Mutations in a minibinder against a Coriobacteriia endonuclease

The binder covers a patch of the target, an endonuclease from Coriobacteriia, where a helix near the amino terminus lies beside a strand edge and a glycine-rich loop. The surface mixes nonpolar side chains with polar and charged ones.

Target sequence: MEKTYSIGGLAAQAYLRDAGHPQASAAGYECPEGRADIVCVDADSTTLVFVTAKRARKGSELEPSYSQKRLSRIAMCYLVEHPGVESLSCDVLCALIGSGGTVTVSCVKGAYVWKHEE

Starting binder, 74 residues: NNILPDGGYRVNLDQFSLAENKIVIKDLLDEMEEKGIMPKEVKRLRKILKGLVDHSRAAKILVYILQILAAADQ

Predicted complex (target, then binder):
């Protein structure tokens, strides 16, 4: 529902790089159920990242808007296409774009999580 | 230090390349134009953007546009 800005995506990439995901792909992942903005792959673990961004108002915080059901449907599409994946997380990154040129990023880790059953 | 005491993460515009900043400027100008904000200024800034090679100037233009949009939100 919230508008996605290119600066939000760039800020998310900077955050993920500093958080230890230097192999994050900005190409994302697209499927009939929707789109993940960034894909981070680490061996057999995959993180699908969804970026929500808006310009900040005084004192405001971005409240993430996501549906675990929609995230799970996108995740299932990915897993069908990548059968070697052993674990998958859907993370939501929330970016507030300040008028002073600072972007504040926060993360809802594991908004949806899947693990291969042994 | 980009990590904030409350667990947030700060990214400043000077961490972006000139090419990245130019993309962001274009997107913000598109927003100004869509909202009908200062159309002559948008035209002027698009001309400056085409010839822009100075990273510091690009960052200042980015902040300038962000401040215009923030004022319009009020």
């Amino acid at each position: 529902m919230e508008k996605t800005y290119s600066i939000g995506g760039l800020a998310a990439q900077a955050y993920l790089r500093d958080a230890g995901h230097p192999q994050a792909s900005a190409a994302g992942y697209e499927c009939p159920e929707g789109r993940a903005d960034i894909v981070c792959v680490d061996a057999d673990s995959t993180t699908l990242v969804f970026v929500t961004a808006k310009r900040a108002r005084k004192g405001s915080e971005l409240e993430p808007s996501y549906s675990q059901k929609r995230l799970s449907r996108i995740a299932m599409c990915y897993l069908v296409e990548h059968p070697g994946v052993e674990s998958l997380s859907c993370d939501v990154l929330c970016a507030l774009i300040g008028s002073g040129g600072t972007v504040t990023v926060s993360c809802v880790k594991g908004a949806y999580v899947w693990k291969h059953e042994e | 230090n980009n990590i904030l005491p409350d667990g947030g993460y700060r990214v400043n515009l000077d961490q972006f390349s000139l090419a990245e900043n130019k993309i962001v400027i274009k997107d913000l100008l598109d927003e100004m134009e869509e909202k009908g904000i200062m159309p002559k200024e948008v035209k002027r800034l698009r001309k400056i953007l085409k010839g822009l090679v100075d990273h510091s100037r690009a960052a200042k233009i980015l902040v300038y546009i962000l401040q215009i949009l923030a004022a319009a939100d009020q």

All structures and binding changes here are computational predictions, not experimental observations. Each variant is compared with the template, the best design so far, which is initially the starting binder. Mutated positions always belong to the binder.

What happens with Y to L at position 9, in the binder's strand? The variant is predicted to bind more weakly. Leucine keeps the backbone pairing with target V105, but loses tyrosine's contact with target A14 and hydrogen bond to target D18, which probably accounts for the cost.

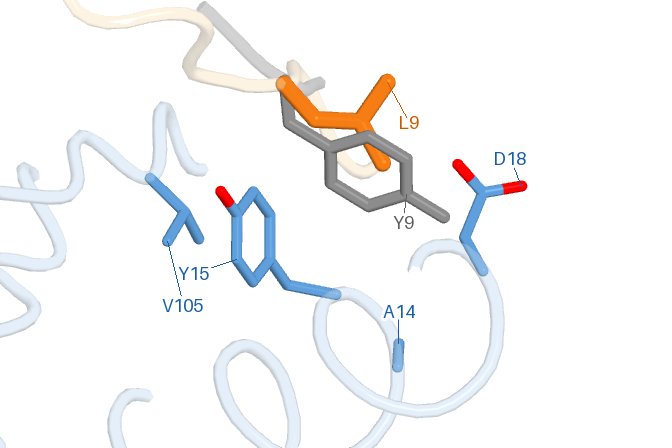
Y (gray) to L (orange) at position 9, with target A14, Y15, D18 and V105 in blue. Dashes in these pictures mark polar contacts in a single prediction; only those that persist from model to model count as bonds in the text.

How does L to R at position 66, in the third helix, fare? It is computed to be strongly unfavorable. Leucine rests against target S99, whereas the arginine variant cannot be placed reliably, so a poorly accommodated charge is only a guess.

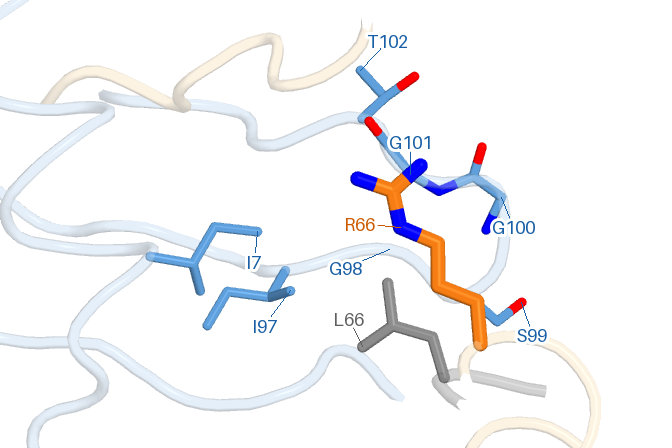
L to R at position 66, laid onto the template's pose, with target I7, I97 and S99.

What about V to M at position 63, in the same helix? Predicted binding is essentially unchanged, and valine stays. Both nonpolar side chains lie against target G100, while contacts elsewhere are both gained and lost.

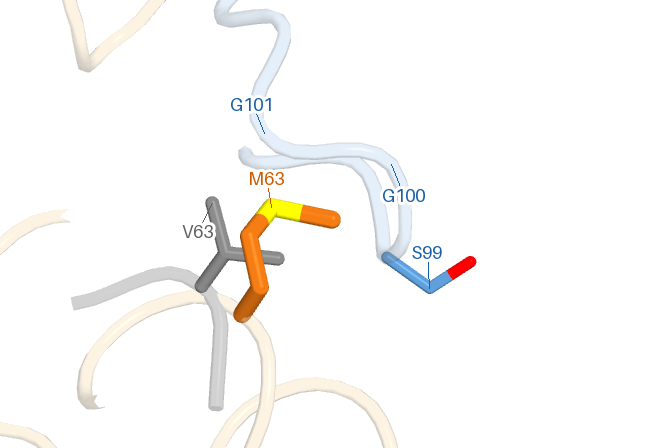
V to M at position 63, beside target S99, G100 and G101.

Where does L to F at position 66 lead? This variant is predicted to bind more weakly. A rigid ring may fit less well than leucine near target S99, but there is no dependable pose to confirm it.

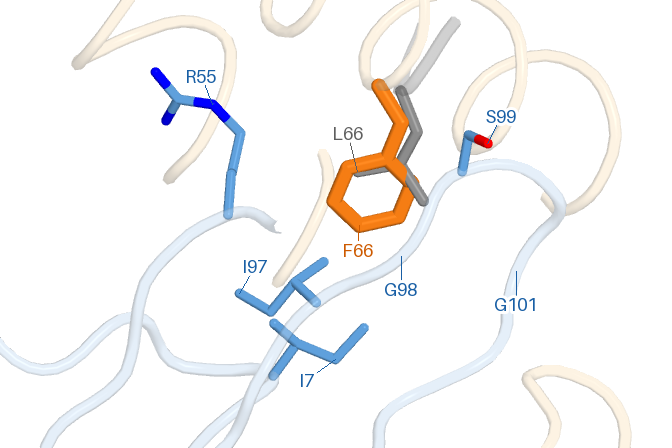
L to F at position 66, near target I7, I97 and S99.

What follows from N to T at position 12, in the strand? The variant is predicted to bind much more tightly and becomes the template. Asparagine's hydrogen bond to target T102 disappears, and threonine only grazes that residue, but binder Y9 gains contact with target V105 and binder L66 with target I7. Threonine, branched at its beta carbon, favors strands and may steady this one.

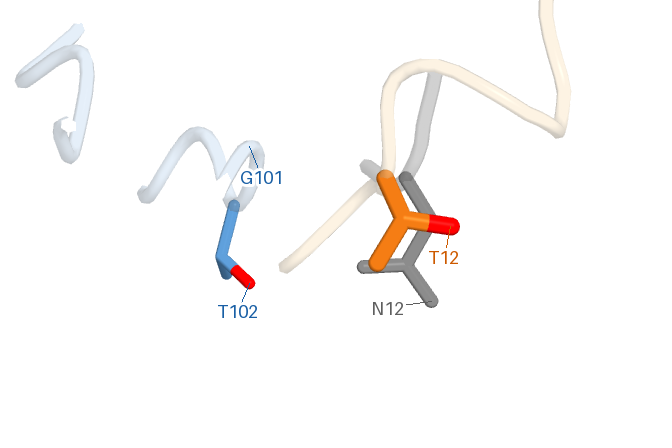
N to T at position 12, with target G101 and T102.

And L to P at position 13, in the loop after the strand? The mutation is computed to be very unfavorable. The backbone hydrogen bond to target G101 and the contact with target I7 vanish, and the binder shifts. Proline's lack of an amide hydrogen is a likely cause.

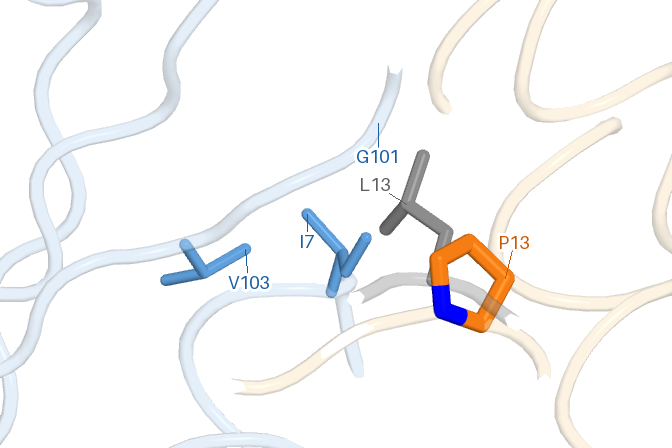
L to P at position 13, with target I7, G101 and V103.

What does G to L at position 8, just before the strand, do? It is computed to be unfavorable. Either residue merely brushes target V105, while binder L66 loses contact with target I7. The loop may need glycine's backbone freedom.

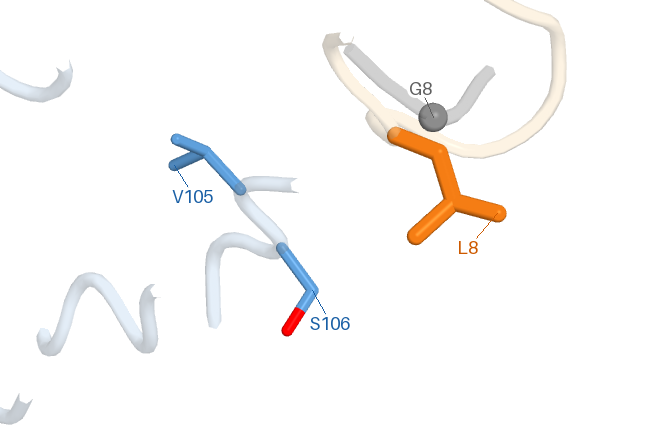
G to L at position 8, beside target V105 and S106.

How about Y to F at position 9? The result is predicted to bind more weakly. The ring still meets target A14, Y15, D18 and V105, but the hydrogen bonds to target D18 and the backbone of target A14 are gone, suggesting that the hydroxyl matters.

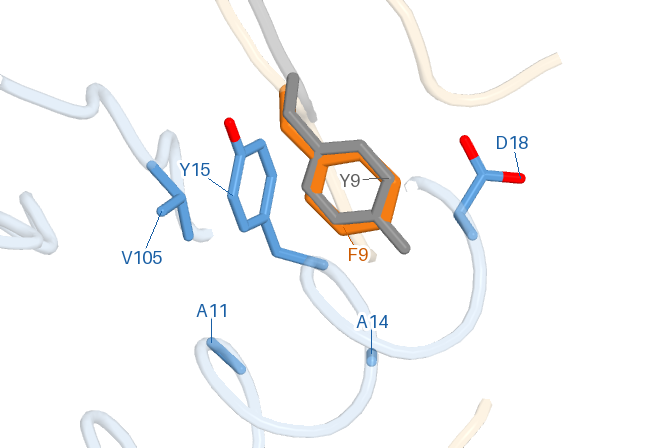
Y to F at position 9, among target A14, Y15, D18 and V105.

What comes of G to W at position 8? This mutation is computed to be unfavorable. Tryptophan reaches target T104, yet binder Y9 loses its hydrogen bond to target A14 and binder L66 leaves target I7. Added bulk here seems to unsettle other contacts.

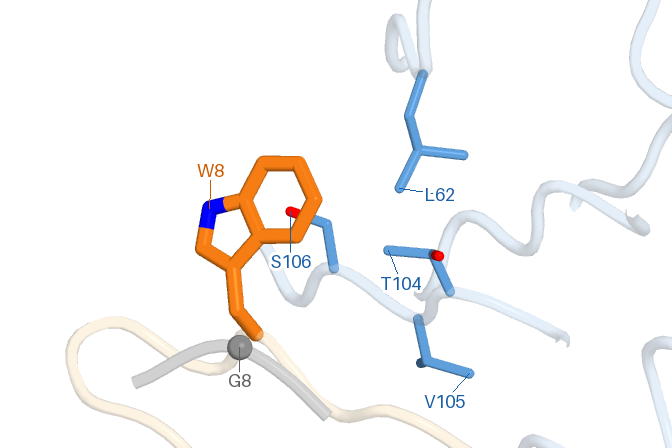
G to W at position 8, with target T104, V105 and S106.

How does T to L at position 12 compare? The variant is predicted to bind far more weakly, although leucine makes fuller contact with target T102. The contacts do not explain this, but a preference for threonine's strand-favoring shape would fit.

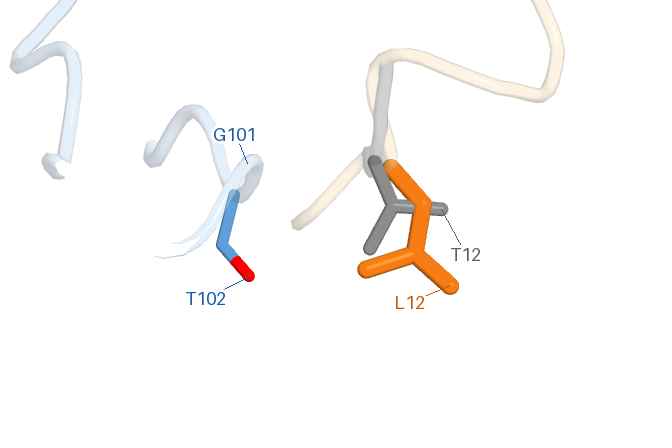
T to L at position 12, next to target G101 and T102.

What is the effect of L to F at position 13? It is computed to be unfavorable. Phenylalanine keeps contact with target I7 and adds target V103, but the backbone hydrogen bond to target G101 is lost, and the extra packing apparently cannot compensate.

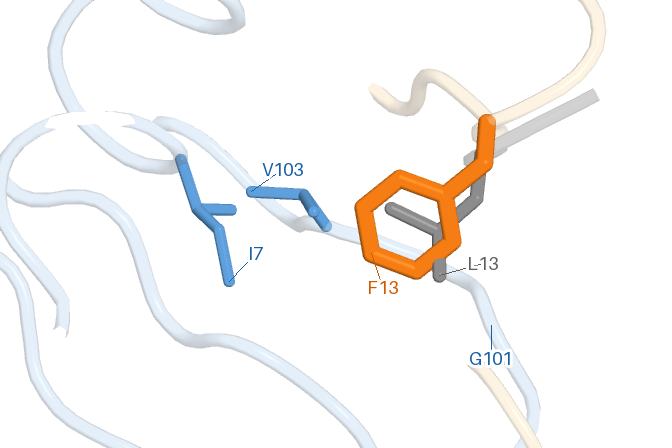
L to F at position 13, near target I7, G101 and V103.

And Y to M at position 9? This variant is predicted to bind much more weakly. Methionine forfeits both side-chain hydrogen bonds and the packing against target A14 and V105. A flexible chain seems a poor substitute for the ring.

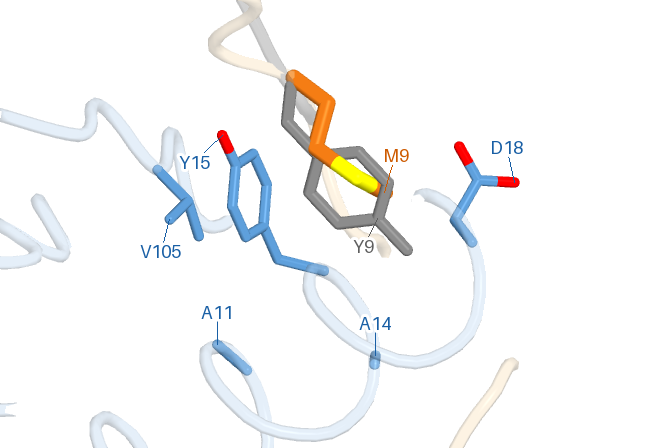
Y to M at position 9, with target A14, Y15, D18 and V105.

What happens with L to I at position 66? The mutation is computed to be about neutral, so leucine remains. Isoleucine retains contact with target I7 and I97. It gives up target S99, whose backbone now forms a hydrogen bond with binder Q67.

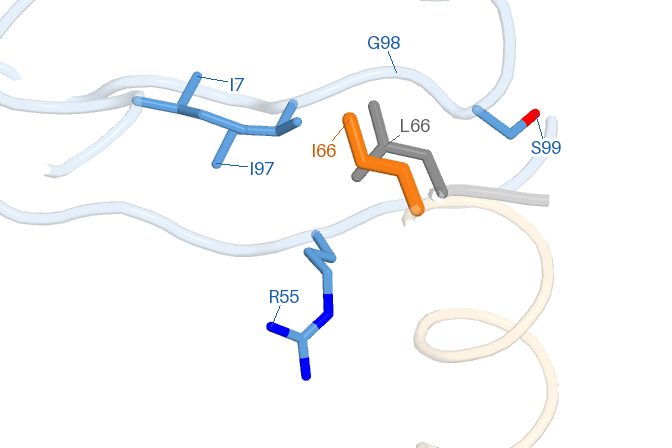
L to I at position 66, beside target I7, I97 and S99.

How does Y to R at position 9 turn out? It is computed to be highly unfavorable. Arginine forms no salt bridge with target D18, despite their opposite charges. Of tyrosine's side-chain partners, only target Y15 remains.

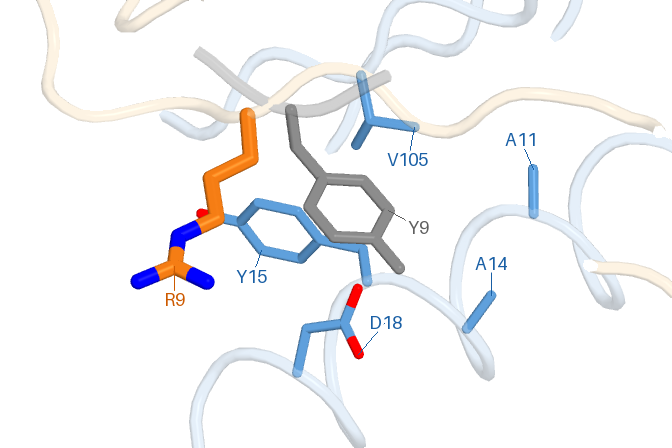
Y to R at position 9, near target A14, Y15, D18 and V105.

What about L to T at position 66? The variant is predicted to bind far more weakly, and its placement is uncertain. Threonine is plausibly too short and polar to replace leucine against target I7 and I97.

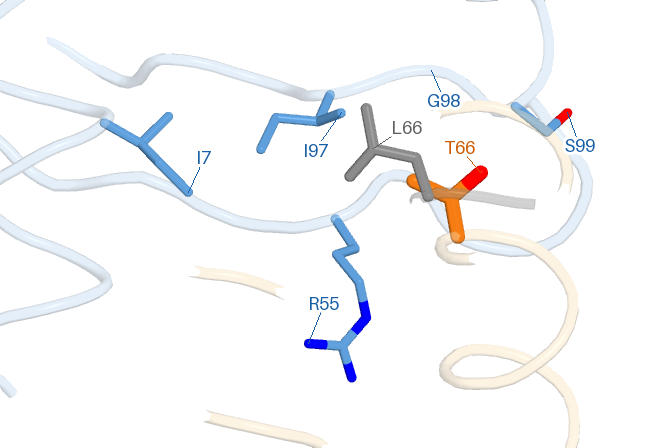
L to T at position 66, with target I7, I97 and S99.

Where does L to V at position 13 lead? This variant is predicted to bind more tightly and becomes the template. Valine preserves the backbone hydrogen bond to target G101 while giving up contact with target I7. No new contact explains the gain, though a compact, branched residue may suit the backbone at the strand's end.

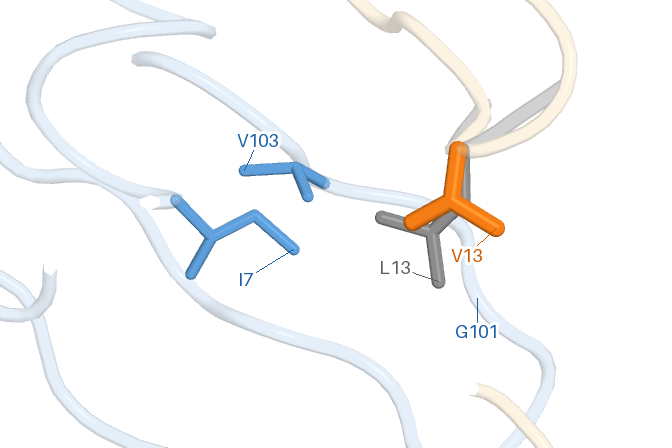
L to V at position 13, beside target I7, G101 and V103.

What does E to V at position 31, in the first helix, do? Predicted binding stays about level, and glutamate is kept. Valine scarcely reaches target Y5, losing the hydrogen bond to it and the salt bridge with target R55, so these interactions appear to bring little net benefit.

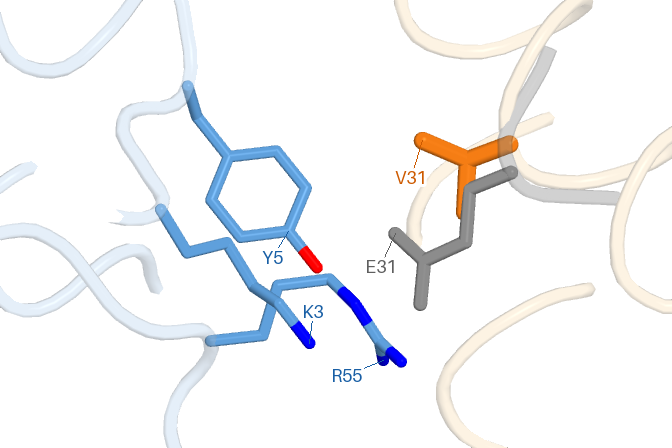
E to V at position 31, with target K3, Y5 and R55.

How does V to H at position 63 fare? It is computed to be strongly unfavorable. Histidine trades packing against target G100 for a hydrogen bond to its backbone, while binder L66 and Q67 lose contact with target I97 and S99, respectively. The polar ring may disturb how the helix sits.

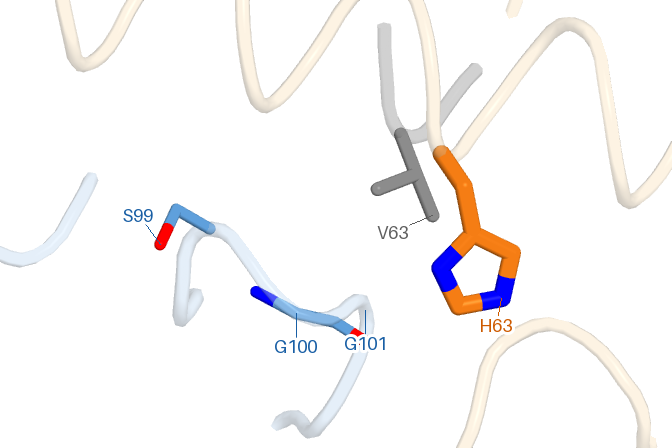
V to H at position 63, near target S99, G100 and G101.

The best design carries N to T at position 12 and L to V at position 13, and is predicted to bind much more tightly than the start, with a confidently modelled interface.

Its sequence: NNILPDGGYRVTVDQFSLAENKIVIKDLLDEMEEKGIMPKEVKRLRKILKGLVDHSRAAKILVYILQILAAADQ

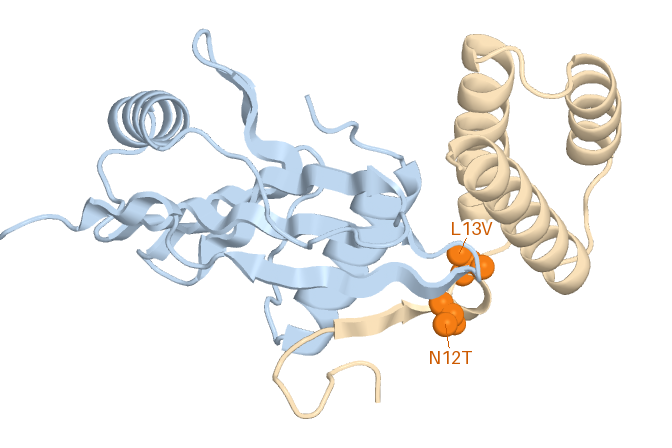
The final complex, with the target pale blue, the binder pale orange and the side chains that differ from the start as orange spheres.

What, then, does this target want from a binder? The predictions favor backbone pairing of binder positions 9, 11 and 13 with target V105, V103 and G101. Along that stretch they prefer glycine at 8, tyrosine at 9 for both ring and hydroxyl, and the small, branched threonine and valine at 12 and 13. Larger residues at 8, 12 or 13 are disfavored even when they add contacts, as is proline at 13.

In the binder's third helix, the predictions favor nonaromatic, nonpolar side chains: valine or methionine at 63 against target G100, and leucine or isoleucine at 66 against target I97. They argue against histidine at 63 and against arginine, threonine or phenylalanine at 66. Binder F16, V24, D27 and D73 also meet the target in the model, but their importance is untested, while the salt bridge from position 31 appears dispensable.